# Editing a minibinder against ZraR

The starting design is a 63-residue minibinder whose three helices lie against the transcriptional regulatory protein ZraR from Bacteroidales. Every effect reported here rests on a modelled interface, so structures and outcomes alike are computed, not measured.

Target sequence: MILIVDDDNAVRMALSLALERAGFEPLAVGNEAEALDAVRSGRVELVILDMNLTLSTTGRQGVEVLRKIRILQPDVPVIMITAWGTIPLAVETMNYGAADFVTKPWSNADVIAKIKKALARSSEQKARTCNDKTLEEIEADTIREVLRRCGGNLSEASKQLGITRQSLYRRIEKFKL

Starting design: MSEEEEKEIEEMIDAFVELMARRYKLKNPRKREKIRKELYEFLRKNPEFAPFFKEVVEEFREE

This is the structural model for those sequences.
């Protein structure tokens, strides 16, 4: 199921039809609360997320929603939809783990191609993660996940990890977390 | 916006609403008109999106 998050009903309708034509199952929602509920269900395999979910023109709400989705379901790729002229912000979302971005206006072919690419990469990463991880990579991933759950609270993260705070500091520096 | 551009947008919106109505079996004329108005207002404010909606309509007509 492909989740579409955009506050414009026109965009939701047009993207939904385009995805159905390409053989995907769309679910379109208009706000953050519905988007997070859909992601929590575990049925979403990809998210298309508009950076401007409210009347705000800054795109900060979309970045915040991206971060929350990445915490809830880190294996689900997120494609950001951004306004033209906000390329620096779009680059920033890639640092937060967005799989790709699309500028408005876009073509259906471009969006469908990016969806297919992101899904293929996600499937490969899952397979490799299960089979290719070293103990060091498992440790780094675990620390990263616990830090995200604790909102960066090192005292709480160290308790959950069962290590000293000093040991956690060393690992954070070692893995550049 | 020119009268020609406005007519092209209205024709495309009509085609899009008809596509929605056939695909989702929207029989309620008030719902159809609401969708039509929403699309018109969106495209008035965002005319660069018209090719995206045209592309969707054309892809379904080729079925």
């Amino acid at each position: 199921m492909i989740l579409i998050v955009d506050d414009d009903n026109a965009v939701r309708m047009a993207l939904s039809l385009a995805l159905e034509r390409a053989g995907f199952e769309p679910l379109a929602v208009g706000n953050e609360a519905e988007a997070l509920d859909a992601v929590r269900s575990g049925r979403v395999e990809l998210v298309i997320l508009d950076m401007n979910l409210t009347l705000s023109t800054t795109g900060r709400q979309g970045v915040e929603v991206l971060r929350k989705i990445r915490i809830l379901q880190p294996d689900v790729p997120v494609i950001m939809i951004t306004a033209w002229g906000t390329i620096p912000l779009a680059v920033e979302t890639m640092n937060y783990g967005a799989a790709d971005f699309v500028t408005k206006p876009w073509s259906n072919a471009d969006v469908i191609a990016k969806i297919k690419k992101a899904l293929a990469r996600s499937s490969e990463q899952k397979a490799r993660t299960c089979n290719d991880k070293t103990l060091e990579e498992i440790e780094a991933d675990t620390i990263r996940e616990v830090l995200r759950r604790c909102g960066g609270n090192l005292s709480e993260a160290s308790k959950q990890l069962g290590i000293t705070r000093q040991s956690l500091y060393r690992r954070i520096e070692k893995f550049k977390l | 916006m020119s009268e020609e551009e406005e007519k092209e947008i209205e024709e495309m919106i009509d085609a899009f609403v008809e596509l929605m109505a056939r695909r989702y079996k929207l029989k309620n004329p008030r719902k159809r008109e609401k969708i039509r108005k929403e699309l018109y207002e969106f495209l008035r404010k965002n005319p660069e999106f018209a090719p995206f909606f045209k592309e969707v309509v054309e892809e379904f007509r080729e079925e």

Binder helix 1 covers the target's M13, A14 and L17 and reaches its E20. Helix 2 sits by the target's D8 to M13. Helix 3 runs from the target's K104, P105, W106 and N108 across to its L17 and R21. Edited positions always belong to the binder.

## Round 1: M to Y at position 20

Benchmarked against the starting design, this variant ranks higher for predicted binding. Both side chains, in helix 1, rest on the target's M13 and L17. The partners are unchanged, but a broad, rigid ring may cover that greasy patch better than flexible methionine. The edit is kept.

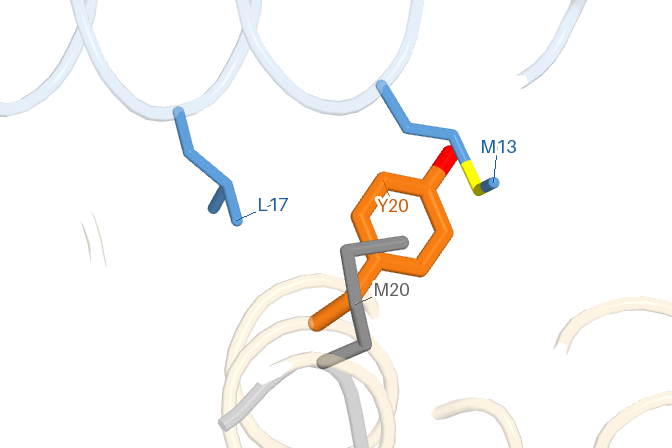
M to Y at position 20 beside target M13 and L17, with the old side chain gray, the new one orange and target residues blue. These views use one predicted model apiece and draw its polar contacts as dashes; some don't hold up in repeat predictions, and the text doesn't count them.

## Round 2: E to Q at position 63

This edit leaves the predicted hold on the target neither tighter nor looser. The binder's terminal glutamate forms a salt bridge with target R21, while neutral glutamine only grazes it. That pairing seems to be worth little here. The edit is not kept.

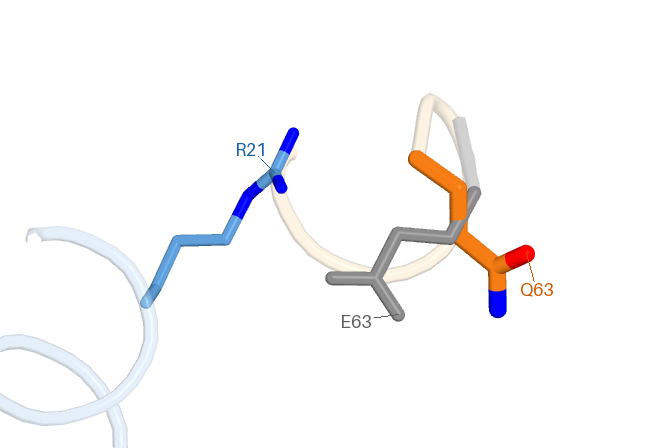
E to Q at position 63, with target R21.

## Round 3: F to V at position 52

Predicted binding rises sharply over the best design so far. In helix 3, phenylalanine lies against target W106 and S107, and valine retains only W106. Contacts alone don't explain the gain, though a smaller nonpolar group may let the helix settle more comfortably. Valine stays.

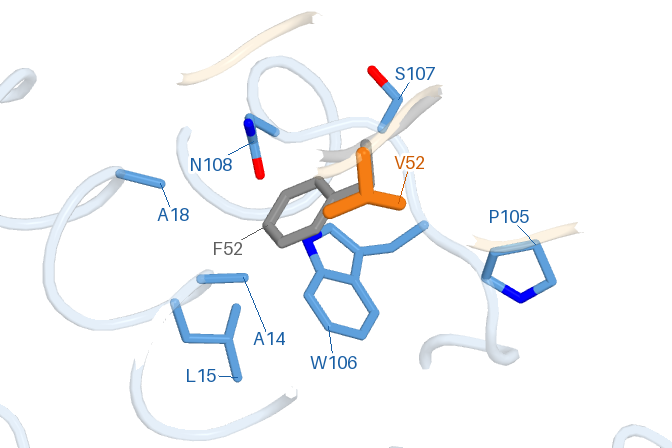
F to V at position 52, with nearby target residues including P105, W106 and S107.

## Round 4: F to H at position 53

Compared with the best design so far, this edit is predicted to roughly preserve affinity. Histidine keeps phenylalanine's contacts with target A10 and A14 and adds a hydrogen bond to the A10 backbone. Elsewhere, binder R23 loses its salt bridge to target E20, and binder L39 leaves target M13. Gains and losses may cancel, and phenylalanine stays.

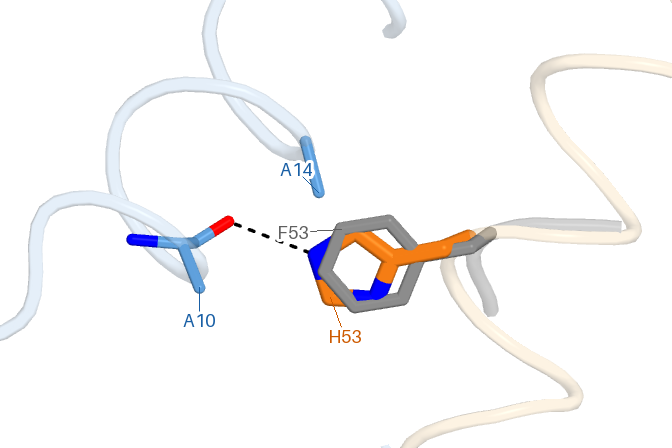
F to H at position 53, with target A10 and A14.

## Round 5: Y to F at position 20, E to K at 38, E to N at 63

With these edits, the modelled complex is weaker. F20 still covers target M13 and L17, but K38 in helix 2 gives up the hydrogen bond to target N9, and N63 gives up the salt bridge to target R21. Binder Y24 also packs less against target E20. Round 2 makes the salt bridge an unlikely sole cause, but blame can't be assigned. All three are dropped.

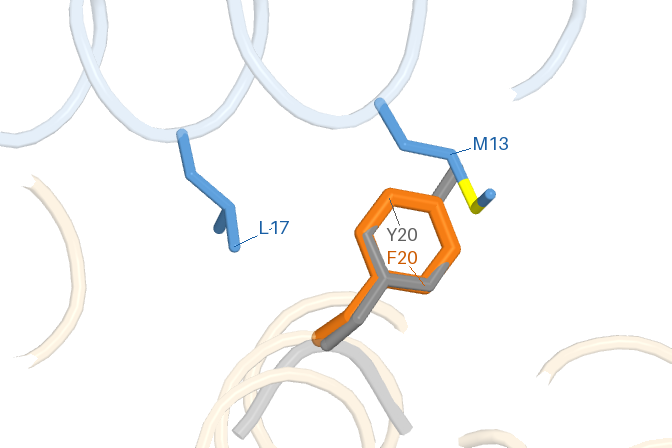
Y to F at position 20, with target M13 and L17.

## Round 6: F to W at position 60

Predicted affinity improves. Near the end of helix 3, phenylalanine touches target L17 and R21. Tryptophan keeps both, reaches target E20 and hydrogen bonds to the L17 backbone. Binder Y24 also gains contact with L17, while binder L39 leaves target A10 and M13. A large ring with a hydrogen bond donor plausibly suits this partly polar edge. The edit is carried forward.

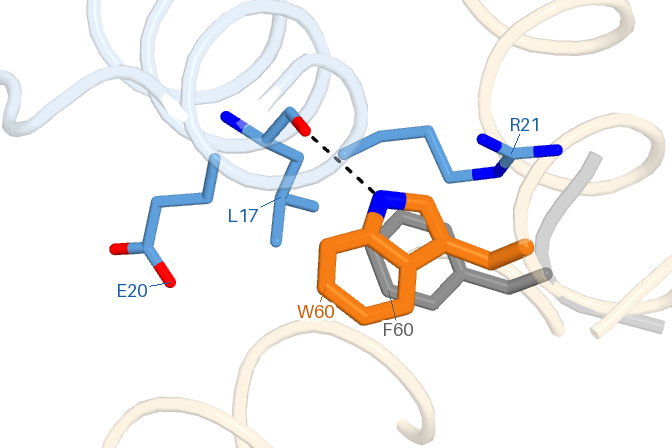
F to W at position 60, with target L17, E20 and R21.

## Round 7: R to V at position 23, F to M at 49, E to D at 55

Against the best design so far, this trio ranks higher for predicted binding. V23 keeps target L17 but loses arginine's salt bridge to target E20. M49 covers target K104, P105 and W106, as phenylalanine did. The shorter D55 loses a hydrogen bond to the target's N108 backbone. Meanwhile binder Y24 picks up target S16, and binder V52 picks up P105.

Better packing may outweigh the lost polar links, though no single edit can be credited. All three stay.

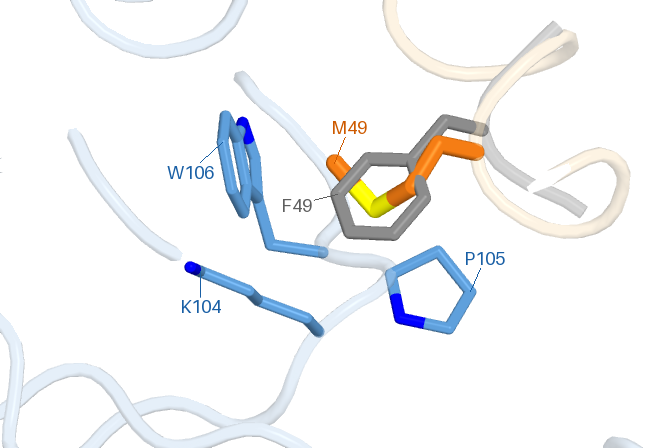
F to M at position 49, with target K104, P105 and W106.

## Round 8: F to Y at position 42

The predicted hold is about the same. Either ring in helix 2 lies against target D8, A10 and V11, and the added hydroxyl finds no hydrogen bond partner on the target. Phenylalanine stays.

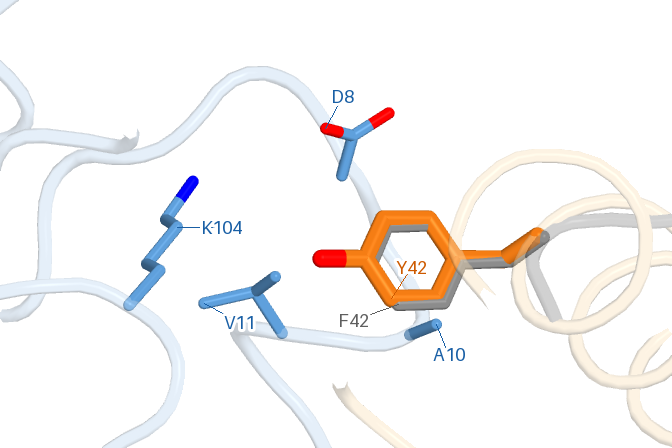
F to Y at position 42, with target D8, A10, V11 and K104.

## Round 9: F to L at position 16, Y to L at 20, V to E at 56

Predicted binding falls steeply. F16 spans target M13, A14 and L17, whereas L16 only brushes L17. L20 keeps tyrosine's two partners. Like valine, E56 touches target L17, and it adds a salt bridge to R21 and hydrogen bonds to N108 and the A18 backbone. Binder Y24 and E59 lose contacts, while binder L39 and V52 gain some.

The new polar links don't rescue the design. Removing two rings from the nonpolar centre may be costly, as may burying a charge beside it. None is kept.

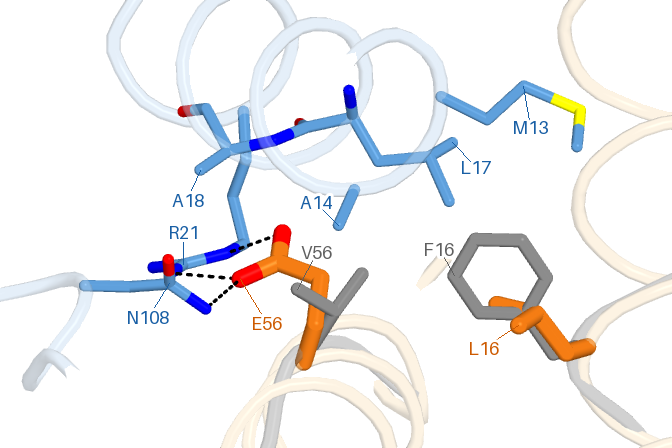
V to E at position 56 and F to L at position 16, with target M13, A14, L17, A18, R21 and N108.

## Round 10: I to L at position 35, W to Y at 60, E to A at 62

This set is predicted to leave affinity about where it is. L35 meets target M13 just as isoleucine does. Y60 loses target E20 but hydrogen bonds to the backbones of target L17 and R21, fitting the idea that a donor-bearing ring suits this spot. A62 gives up only a marginal contact with R21. The best design so far stands.

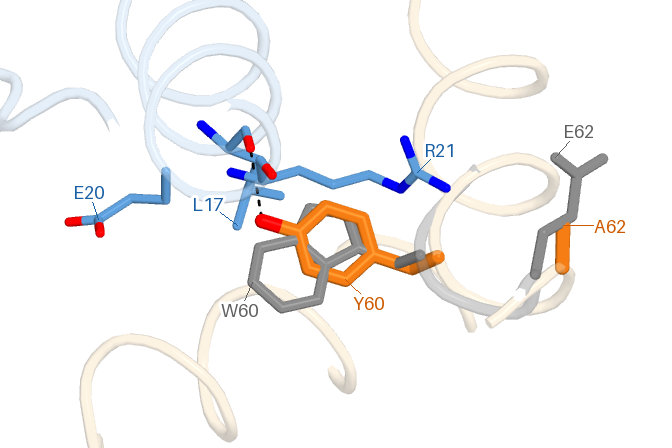
W to Y at position 60 and E to A at position 62, with target L17, E20 and R21.

## Round 11: I to V at position 35

With valine in place, the modelled complex is essentially no different. The smaller side chain still reaches target M13 from helix 2, so exact aliphatic shape seems unimportant here. Isoleucine stays.

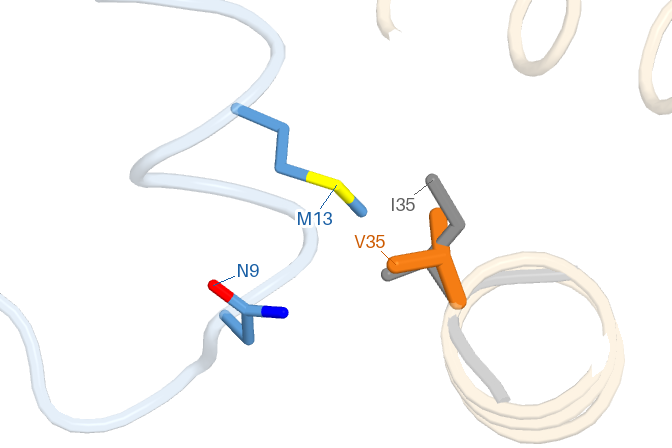
I to V at position 35, with target N9 and M13.

## Round 12: E to L at position 8, V to T at 56, E to Q at 63

Affinity is predicted to improve. Neither residue at position 8 makes lasting contact with the target. Threonine, close to valine in size, keeps target L17 and adds a hydrogen bond to target N108. E63 has by now drifted off the target, whereas Q63 lies against target R21 and hydrogen bonds to its backbone.

The same glutamine edit made little difference in round 2, in a different background, so its share is uncertain. All three are carried forward.

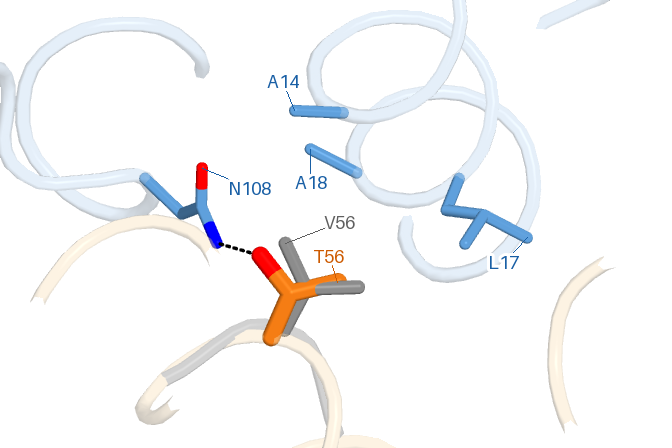
V to T at position 56, with target A14, L17, A18 and N108.

## Round 13: Y to R at position 24, T to H at 56, Q to Y at 63

This variant ranks far below the best design so far for predicted binding. R24 trades tyrosine's packing against target S16 and E20, and its hydrogen bond, for a salt bridge to E20. Y63 still touches target R21 but loses the backbone bond. H56 keeps threonine's partners and adds target A14 and A18.

However, binder F16 loses A14, and binder E59 and W60 lose their hydrogen bonds to target N108 and L17. The bulkier histidine may be crowding its neighbours, though it isn't tested alone. The set is dropped.

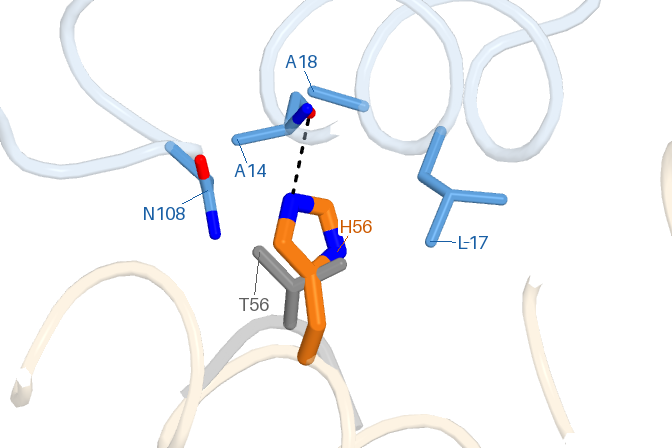
T to H at position 56, with target A14, L17, A18 and N108.

## Round 14: E to D at position 38

The predicted grip is neither tighter nor looser. Aspartate is shorter but still hydrogen bonds to target N9, so either acid seems to serve. Glutamate stays.

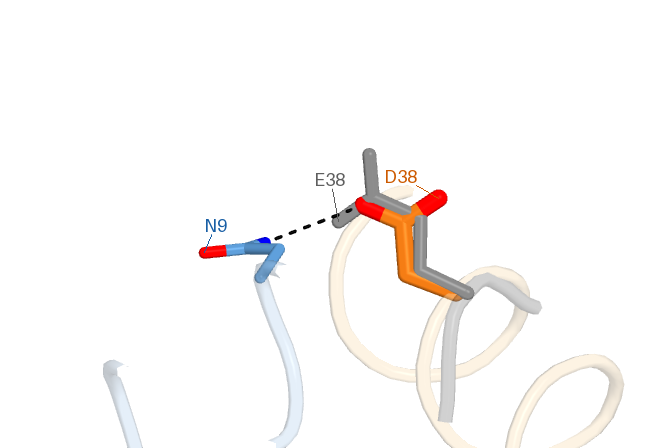
E to D at position 38, with target N9.

## Round 15: Y to F at position 24, V to E at 52, F to L at 53

Predicted binding drops sharply. Without the hydroxyl, F24 loses the bond to target E20 and lies against target S16, L17 and P26. E52 leaves target P105 and W106 for S107 and a hydrogen bond to the N108 backbone. L53 loses target A10 and hardly reaches A14.

Binder M49 also loses target K104, and binder Q63 its backbone bond, while binder E38 and L39 gain some packing. Weaker nonpolar anchoring of helix 3 is a plausible cause, among several. None is kept.

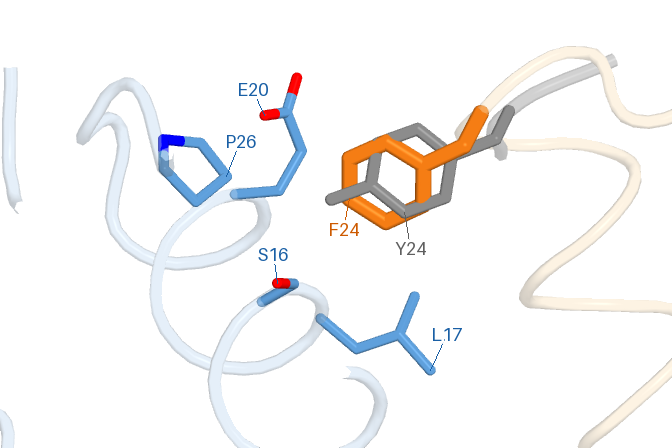
Y to F at position 24, with target S16, L17, E20 and P26.

## Round 16: L to S at position 19, E to Q at 38, E to D at 59

These edits are predicted to reduce affinity relative to the best design so far. Small, polar S19 largely loses leucine's contact with target L17. Q38 retains the bond to target N9. D59 still bonds to target R21 through its backbone, but loses glutamate's packing there and its bond to target N108. Binder Q63 loses its backbone bond too, though binder L39 regains target A10 and M13. Shorter reach at 19 or 59 could explain the decline. The set is dropped.

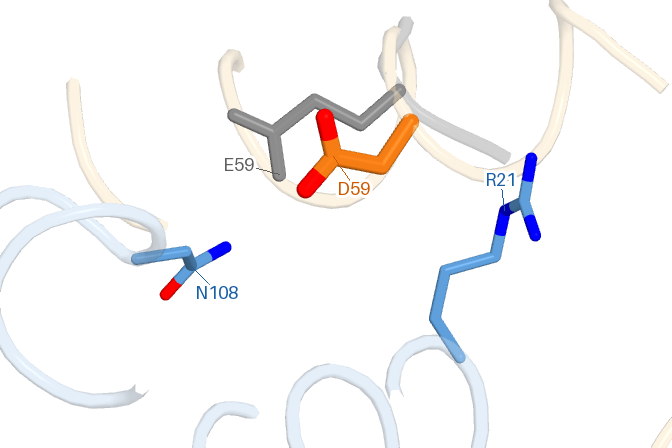
E to D at position 59, with target R21 and N108.

## The resulting design

The overall best is the round 12 design, which combines the edits from rounds 1, 3, 6, 7 and 12. Its modelled interface is confident, and its predicted binding is far better than the start's.

Final design: MSEEEEKLIEEMIDAFVELYARVYKLKNPRKREKIRKELYEFLRKNPEMAPVFKDTVEEWREQ

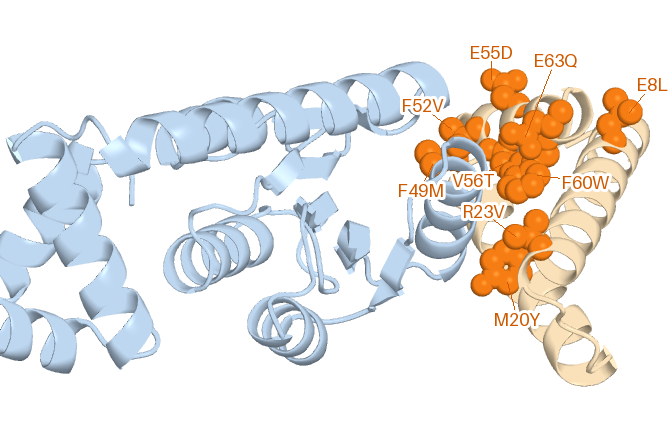
The whole final complex, with the target pale blue, the binder pale orange and side chains that differ from the start as orange spheres.

## What this target wants

The predictions favor nonpolar cover over the target's A10, M13, A14 and L17, supplied by binder F16, L19, Y20, V23 and F53. Single edits support tyrosine at 20, compact valine at 52 beside target P105 and W106, and tryptophan at 60 beside target L17 and R21. Binder M49 also covers the P105 and W106 patch. There is latitude elsewhere, with small aliphatics at 35, either acid at 38, F or Y at 42, and F or H at 53.

Around the rim, the favored design uses hydrogen bonds: binder Y24 to target E20, binder E38 to target N9, binder T56 and E59 to target N108, and binder Q63 to the target's R21 backbone. Salt bridges appear dispensable.

On the less certain evidence of grouped edits, the predictions argue against shrinking 16, 19, 20, 53 or 59, replacing Y24, putting a charge at 52, or making 56 bulky or charged.